# Designing a nanobody against cytidine deaminase

This site on cytidine deaminase mixes oily and charged groups at close quarters. A helix displays valine and isoleucine among glutamates and an arginine, while the neighbouring strands and loop offer threonines, lysines and backbone groups. A binder has to cover nonpolar surface without stranding a charge away from water.

Target sequence: MDEVELIRAASEARQEAYAPYSGFRVGAAVICDDGRIFAGANVENAVYGLSICAERVAMSKAVSEGCRRFEALAIIADGPTPCPPCGACRQFLAEFGAESLVIMANTKGETKKALIKELLPYAFTNERLFADKG

Starting nanobody: QVQLVESGGGLVQAGGSLRLSCAASRSIEGIYNMGWYRQAPGKQRELVADIPSSGSTNYADSVKGRFTIARDNAKNTAYLQMNSLKPEDTAVYYCNALDLDSSSPDLWGQGTQVTVSS

This is the structural model for those sequences.
Amino acid sequence: MDEVELIRAASEARQEAYAPYSGFRVGAAVICDDGRIFAGANVENAVYGLSICAERVAMSKAVSEGCRRFEALAIIADGPTPCPPCGACRQFLAEFGAESLVIMANTKGETKKALIKELLPYAFTNERLFADKG
Amino acid sequence: QVQLVESGGGLVQAGGSLRLSCAASRSIEGIYNMGWYRQAPGKQRELVADIPSSGSTNYADSVKGRFTIARDNAKNTAYLQMNSLKPEDTAVYYCNALDLDSSSPDLWGQGTQVTVSS
């Protein structure tokens, strides 16, 4: 898995972010277990509940093309520290790979890496759903 | 915007050496990654080596032990030292910079020809 290529895709996608309300422009890219890369940027809406995170844009594009396992997700945004995914995006990623690598970056070039299981240690899963009912 | 100018290419006999330079139009200290790619006629562009602002350099298997990438922040230049050149190294070599704080983060030079005769 080529981390630089994933960061490149996320950075290029960020340039197309639609964030007129917050000004917080995010790019993201995901790499499938077959090597395909899918990238996206956040899309804000005046009704904030309709806004779509960059991570989910990228992951939804990948799933729509038949990808079911992600090796890594990269996220880049401006800020003093590397940009972490929100809780919803962590759960979305965990659905497609509990061992996926998350690469968090800021535009200053600082990065932090963690496995999704480290970012969401008690993730809600299909097994947990059925176990919790039992 | 960072602009990249490659130099140092040319014709060399097998076993020889060349040093490619990639001069940037501004400081390279904040650039996330700098690298060299090459493309031979009829082939896809491939990574030769890269050097991130922090972390380990990376080399293609075909050049390990023969090529060395370096940054010189004082001269705003990245270098690729190519030793023990083989005819298979013949290609156009491109400098790449990934500047995450740029409106055009993925930047490429125009390329420099390296030709290794047998």
């Amino acid at each position: 898995m080529d981390e630089v290529e994933l960061i490149r895709a996320a950075s290029e996608a960020r340039q197309e972010a639609y964030a007129p309300y917050s000004g917080f422009r995010v790019g993201a890219a995901v790499i499938c277990d077959d090597g395909r890369i899918f990238a996206g940027a956040n899309v804000e809406n005046a009704v904030y509940g309709l806004s779509i995170c960059a991570e989910r844009v990228a992951m939804s594009k990948a799933v729509s093309e038949g990808c079911r396992r992600f090796e890594a997700l990269a996220i880049i945004a401006d800020g003093p520290t590397p940009c972490p995914p929100c809780g919803a995006c962590r759960q979305f990623l965990a659905e497609f790979g509990a061992e996926s690598l998350v690469i968090m970056a800021n535009t200053k070039g600082e990065t932090k890496k963690a496995l999704i299981k480290e970012l969401l240690p008690y993730a809600f899963t299909n097994e947990r759903l059925f176990a919790d009912k039992g | 915007q960072v602009q990249l100018v490659e130099s140092g290419g040319g014709l060399v006999q097998a076993g020889g050496s060349l040093r490619l330079s990639c001069a940037a139009s501004r400081s390279i200290e904040g650039i996330y990654n700098m690298g060299w790619y090459r493309q031979a006629p009829g082939k896809q562009r491939e990574l030769v080596a890269d050097i991130p602002s922090s972390g380990s350099t990376n080399y293609a298997d075909s050049v390990k032990g023969r090529f060395t990438i370096a940054r010189d922040n004082a001269k705003n230049t990245a270098y690729l030292q190519m030793n023990s050149l083989k005819p298979e190294d013949t290609a156009v070599y491109y400098c790449n910079a990934l500047d995450l704080d740029s409106s055009s983060p993925d930047l490429w030079g125009q390329g420099t020809q390296v030709t290794v005769s047998s």

All structures and binding outcomes here come from computation, not measurement. Each mutant is built from and compared with the template, meaning the best design so far. Numbering runs sequentially along each chain and follows no antibody scheme.

## CDR3 and the target's helix

Binder L98, in CDR3, rests against target R8. What is L98R likely to do to binding?

Prediction: Likely diminish it greatly. The mutant has no reliable bound structure, so its contacts are unknown. Placing one arginine against another plausibly introduces repulsion, besides sacrificing the leucine's fit.

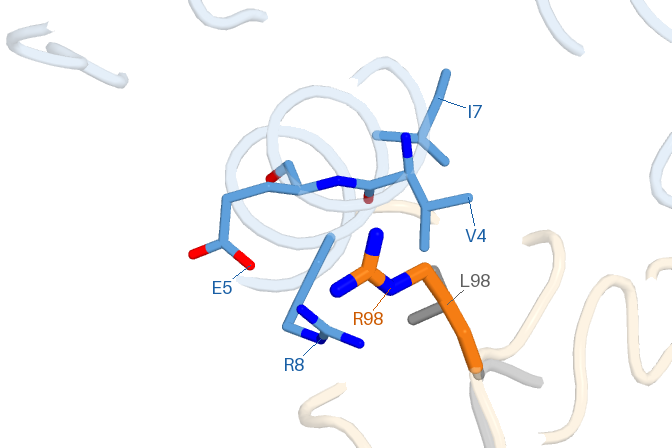
L98R is overlaid on the template's pose near target V4, E5, I7 and R8, with the old side chain in gray, the new one in orange and target residues in blue. Each close-up shows one of several predicted models, with close polar atoms joined by dashes; the text counts only contacts that most of the models share.

How does L98H, which replaces the same leucine beside target R8, alter the interaction?

Prediction: The interaction is greatly diminished, again with no dependable pose. Histidine is mostly uncharged, so repulsion alone is unlikely to explain both mutants. The nonpolar stem of target R8 may need an aliphatic partner.

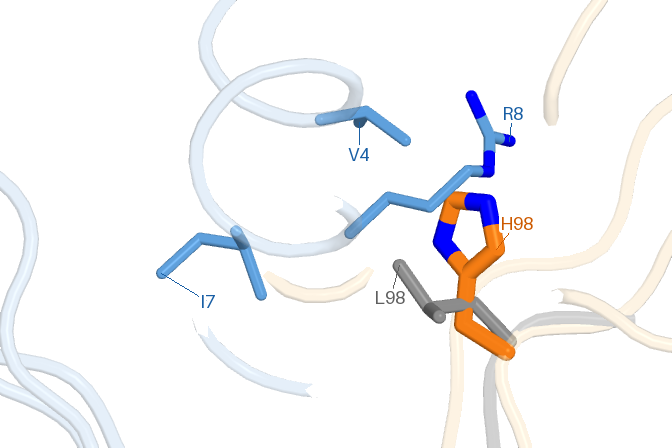
L98H is overlaid on the template's pose near target V4, I7 and R8.

Binder Y32, in CDR1, touches target I7 and G109. Binder D106 lies against target R8 and E12, forming a salt bridge with the first while sharing the charge of the second. What is the binding outcome of Y32T with D106Y?

Prediction: A large reduction. The mutant cannot be placed on the target with confidence. Losing the aromatic ring at one position, the charge at the other, or both could be responsible.

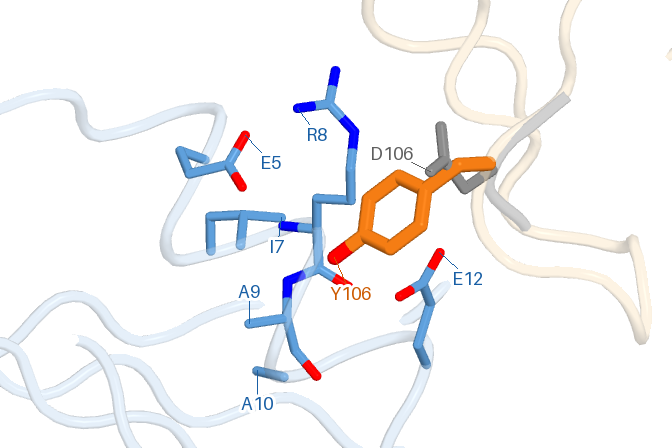
D106Y is overlaid on the template's pose, with target residues including R8 and E12.

What is D106G alone likely to do to binding, as it removes the side chain next to target R8 and E12?

Prediction: Likely diminish it sharply. No trustworthy pose emerges, and the starting design remains the template. The salt bridge to target R8 probably outweighs any repulsion from E12, although glycine may also loosen CDR3.

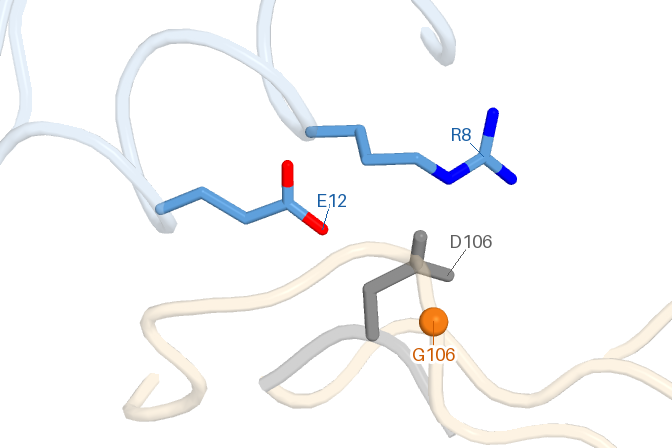
D106G is overlaid on the template's pose beside target R8 and E12.

## The nonpolar patch and its rim

Binder N33, in CDR1, sits against target V4. How does N33A alter the interaction?

Prediction: The interaction is enhanced, and this mutant becomes the template. A33 still touches target V4, binder D50 and P52 now join it there, and binder S53 gains a hydrogen bond to the backbone of target G109. Meanwhile, binder P105 loses contact with target E12 and Q15, and binder D106 no longer packs against E12. Trading a polar amide for a methyl group seems to let CDR2 settle around the valine.

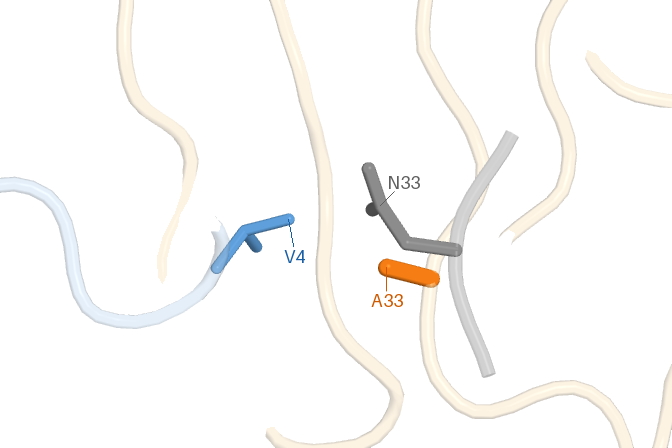
N33A is shown beside target V4.

Binder S54, in CDR2, only grazes target E3 and K113, while binder N96 hydrogen-bonds to target R8. What is the binding outcome of S54Q with N96Q?

Prediction: A reduction. Q54 gains a hydrogen bond to target T111 and Q96 keeps the one to target R8, so the contacts do not explain the loss. This pair alone cannot show which substitution is responsible.

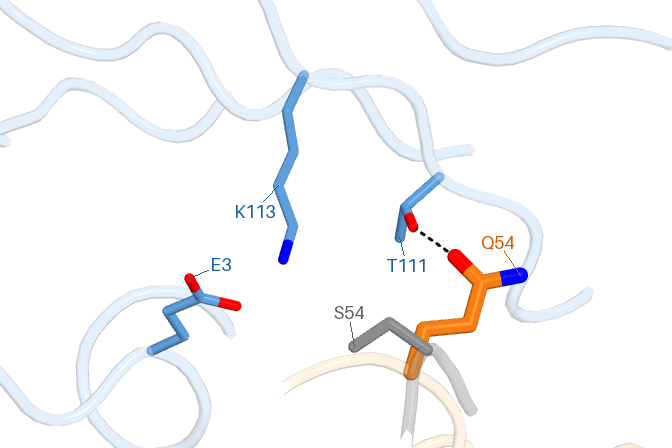
S54Q, from the double mutant, is shown with target E3, T111 and K113.

Binder L100, in CDR3, nestles against target I7, I76 and T107. What is L100S likely to do to binding?

Prediction: Likely diminish it. S100 still touches target T107 and adds a hydrogen bond to target S11, but leaves both isoleucines. A hydroxyl already bonds well with water, so the new bond probably repays little of the lost hydrophobic contact.

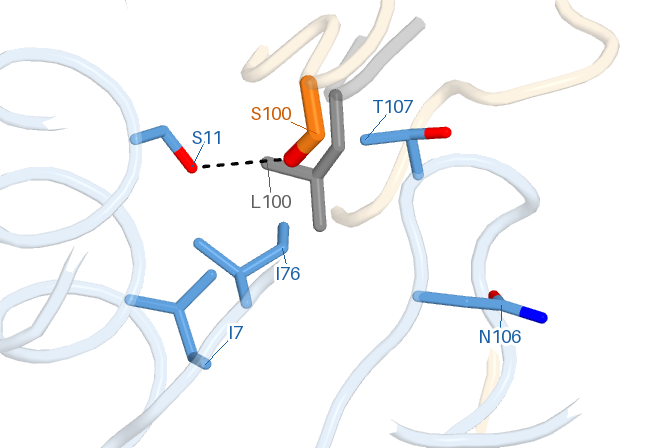
L100S is shown among target I7, S11, I76 and T107.

How does S54Q by itself, replacing the serine that skims target E3 and K113, alter the interaction?

Prediction: It leaves the interaction essentially unaltered and is not kept. Q54 again hydrogen-bonds to target T111, perhaps gaining no more than it costs to immobilize a flexible side chain. This points to N96Q as the likely liability in the earlier pair, where the longer amide may fit poorly beside target R8.

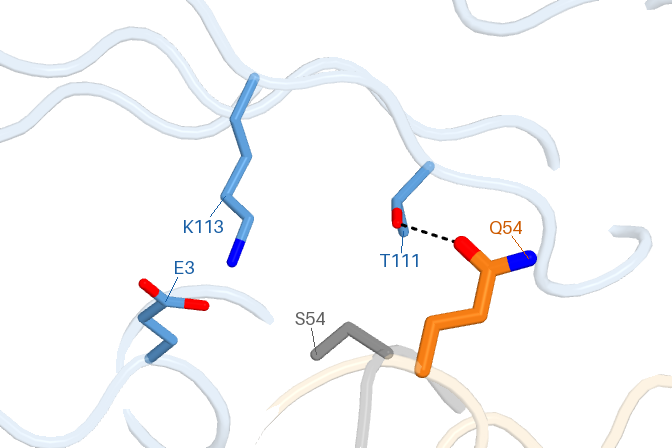
S54Q alone is shown with target E3, T111 and K113.

In the present template, binder Y32 hydrogen-bonds to target E3 and lies across V4, I7, G109 and T111. What is the binding outcome of Y32K?

Prediction: A large reduction, with no credible bound arrangement. Lysine could in principle pair with target E3, but much of this patch is nonpolar, and burying a charge there is probably costly.

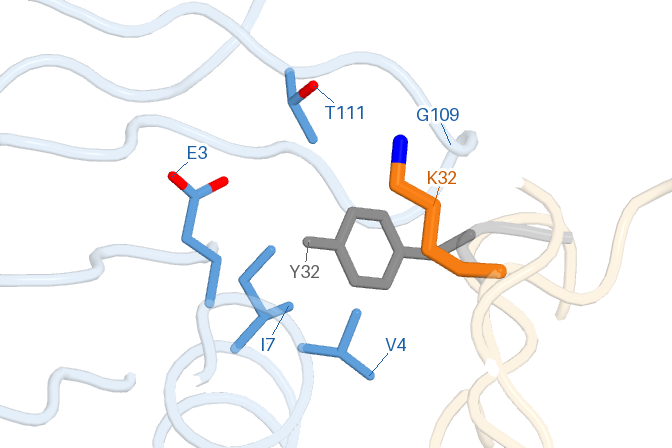
Y32K is shown with target E3, V4, I7, G109 and T111.

The methyl group of binder A33 meets target V4. What is A33G likely to do to binding?

Prediction: Likely nothing of note, so alanine stays. G33 only brushes target V4. Elsewhere, binder S54 gains a hydrogen bond to target K113, and binder D101 loses its packing against target T107. The advantage of alanine over asparagine may therefore owe more to small size than to the methyl contact.

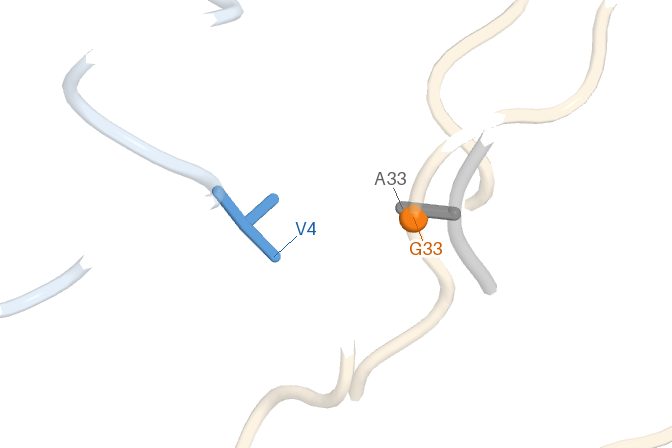
A33G is shown beside target V4.

## CDR2 between helix and strand

Binder P52, in CDR2, leans on target E3 and V4. How does P52F alter the interaction?

Prediction: The interaction is diminished. F52 touches the same target residues, but binder Y32 and A33 both lose contact with V4. Binder D50 also moves away from the like charge of target D2, apparently too small a relief to compensate. The bulky ring may wedge CDR1 off the valine.

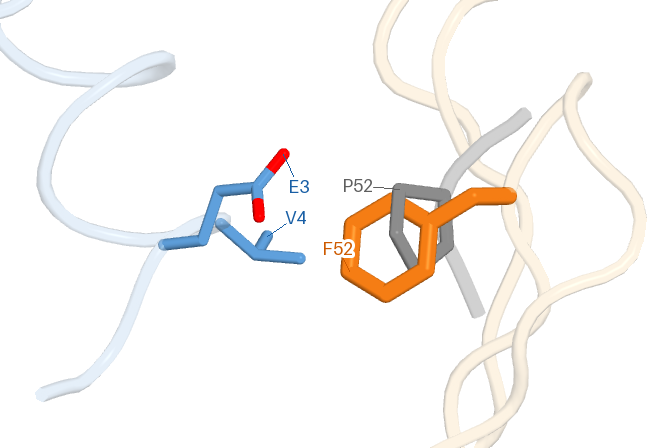
P52F is shown with target E3 and V4.

What is the binding outcome of P52Y, which replaces the same proline against target E3 and V4?

Prediction: A large reduction. Y52 keeps both contacts, and binder Y32 and A33 again part from target V4, which supports the idea that an aromatic ring crowds this spot. The contacts do not reveal why tyrosine costs more than phenylalanine.

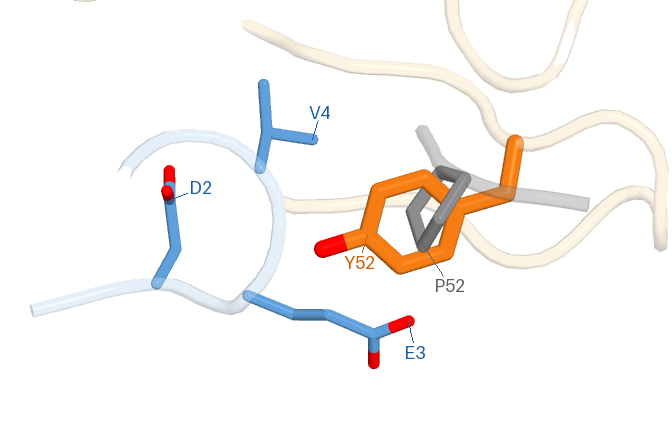
P52Y is shown with target D2, E3 and V4.

Binder S54 still makes only glancing contact with target E3 and K113, an acid and a base. What is S54D likely to do to binding?

Prediction: Likely enhance it, and S54D joins N33A in the template. D54 forms a salt bridge with target K113, though it also sits near the negative charge of target E3. The attraction appears to dominate. Since neutral glutamine brings no gain here, charge is the likely source of the benefit.

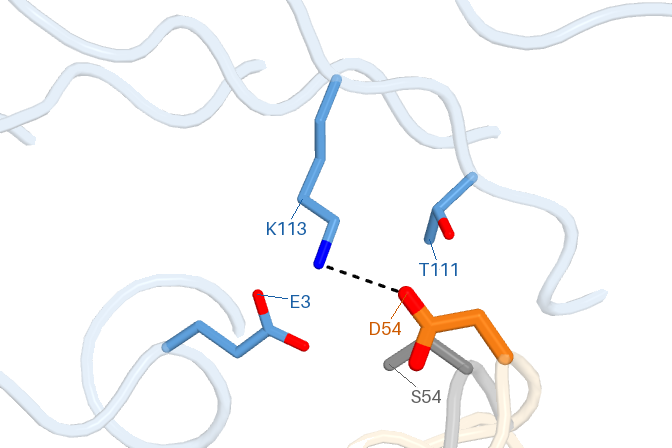
S54D is shown with target E3, T111 and K113.

Binder D54 now pairs with target K113 close to E3, and binder L100 covers target I7, I76 and T107. How do D54N and L100R together alter the interaction?

Prediction: The interaction is greatly diminished, and no pose is reliable enough to interpret. One substitution removes the charge behind a salt bridge, while the other brings a bulky cation to nonpolar surface. Either could hurt, and their effects cannot be separated.

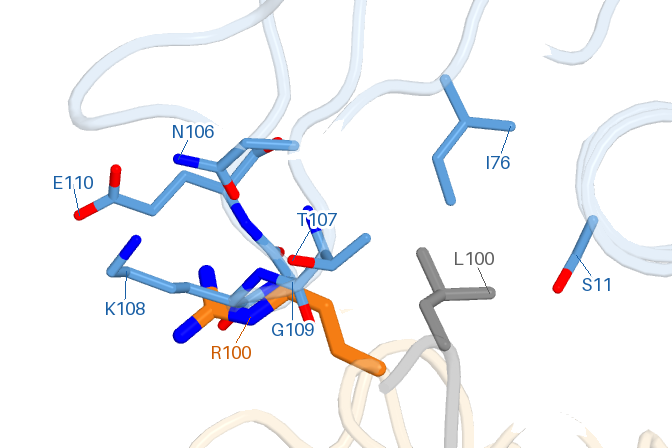
L100R is overlaid on the template's pose, with target residues including S11, I76 and T107.

## Where CDR1 meets CDR2

Binder Y32 now contacts target V4, I7 and T111, and binder P52 contacts target V4. What is the binding outcome of Y32M with P52L?

Prediction: An improvement, and both substitutions enter the template. M32 lies against target I7, G109 and T111, while L52 reaches both V4 and I7. Binder S56 gains a hydrogen bond to target K113, although packing is lost between binder L100 and target I7, and between binder D101 and target T107. Two adaptable nonpolar side chains may share the patch better than two rings do, but the credit belongs to the pair.

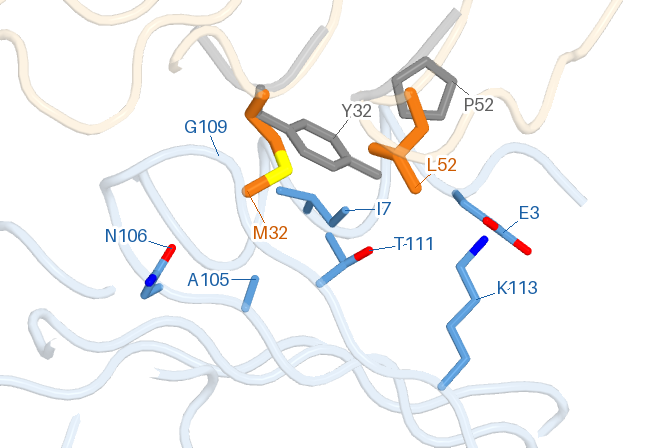
Y32M and P52L are shown with target residues including I7, G109, T111 and K113.

Binder G30, in CDR1, hardly reaches the target loop of T107, K108 and G109. What is G30A likely to do to binding?

Prediction: Likely little or nothing, so the template keeps glycine. A30 stays at the fringe of the same loop, where the added methyl group seems neither to fill a space nor to clash.

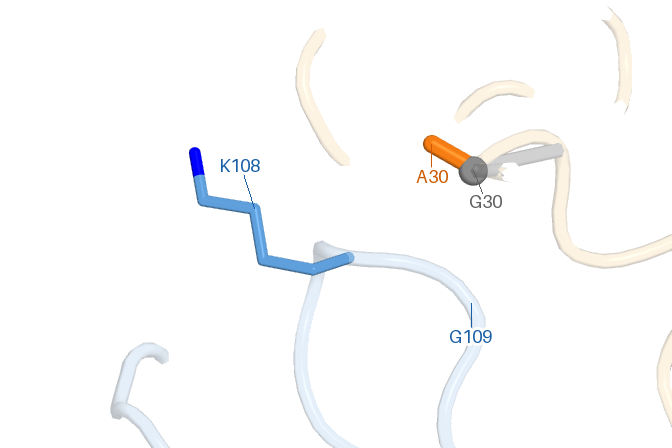
G30A is shown near target K108 and G109.

Binder M32 rests on target I7, G109 and T111, and binder D54 pairs with target K113. How does restoring their starting residues, through M32Y and D54S, alter the interaction?

Prediction: The interaction is diminished, so neither reversion is kept. Y32 hydrogen-bonds to target E3 and touches E3, V4, I7 and T111, while S54 has no lasting target contact. Binder L98 and L100 gain packing against target I7, as does binder D101 against target T107. Binder D50 moves away from target D2, and both it and binder L52 lose target V4. The missing salt bridge, competition between tyrosine and leucine for the valine, or both could explain the decline.

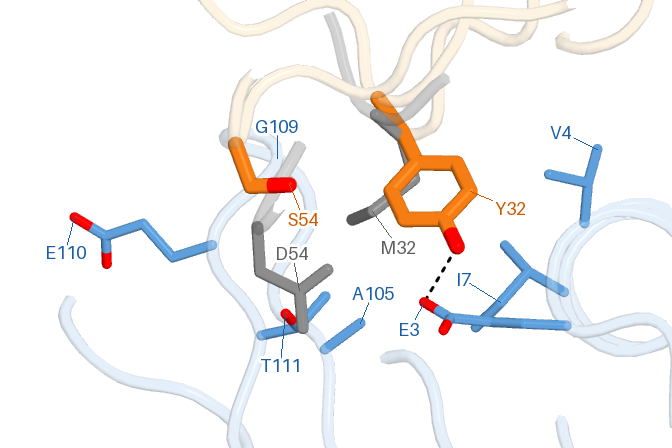
M32Y and D54S are shown with target residues including E3, V4, I7 and T111.

## The whole interface

The best design carries Y32M, N33A, P52L and S54D. It is predicted to bind far better than the starting nanobody, and its interface is modelled with confidence.

Final sequence: QVQLVESGGGLVQAGGSLRLSCAASRSIEGIMAMGWYRQAPGKQRELVADILSDGSTNYADSVKGRFTIARDNAKNTAYLQMNSLKPEDTAVYYCNALDLDSSSPDLWGQGTQVTVSS

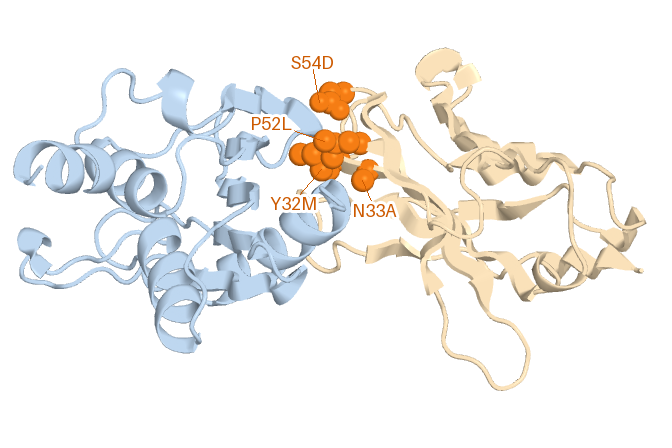
The final complex is shown with the target in pale blue, the binder in pale orange and the side chains that differ from the start as orange spheres.

Around target R8, the predictions favor leucine at binder position 98, aspartate at 106 and probably asparagine over glutamine at 96. Over target V4 and I7, they favor a small residue at binder position 33, with methionine at 32 and leucine at 52 as a pair. At the edges, they favor binder L100 against target I76 and T107, and an acid at binder position 54 facing target K113. Binder Y37, S53, S56, N58 and D101 add modelled hydrogen bonds, though no mutant tests their importance.

The predictions argue against positive charge at binder positions 32 and 98, histidine at 98, aromatic rings at 52, removing the acid at 106, and trading hydrophobic contact at 100 for a hydrogen bond. Overall, they favor nonpolar side chains sized to fit the helix, flanked by acids that meet the target's arginine and lysine.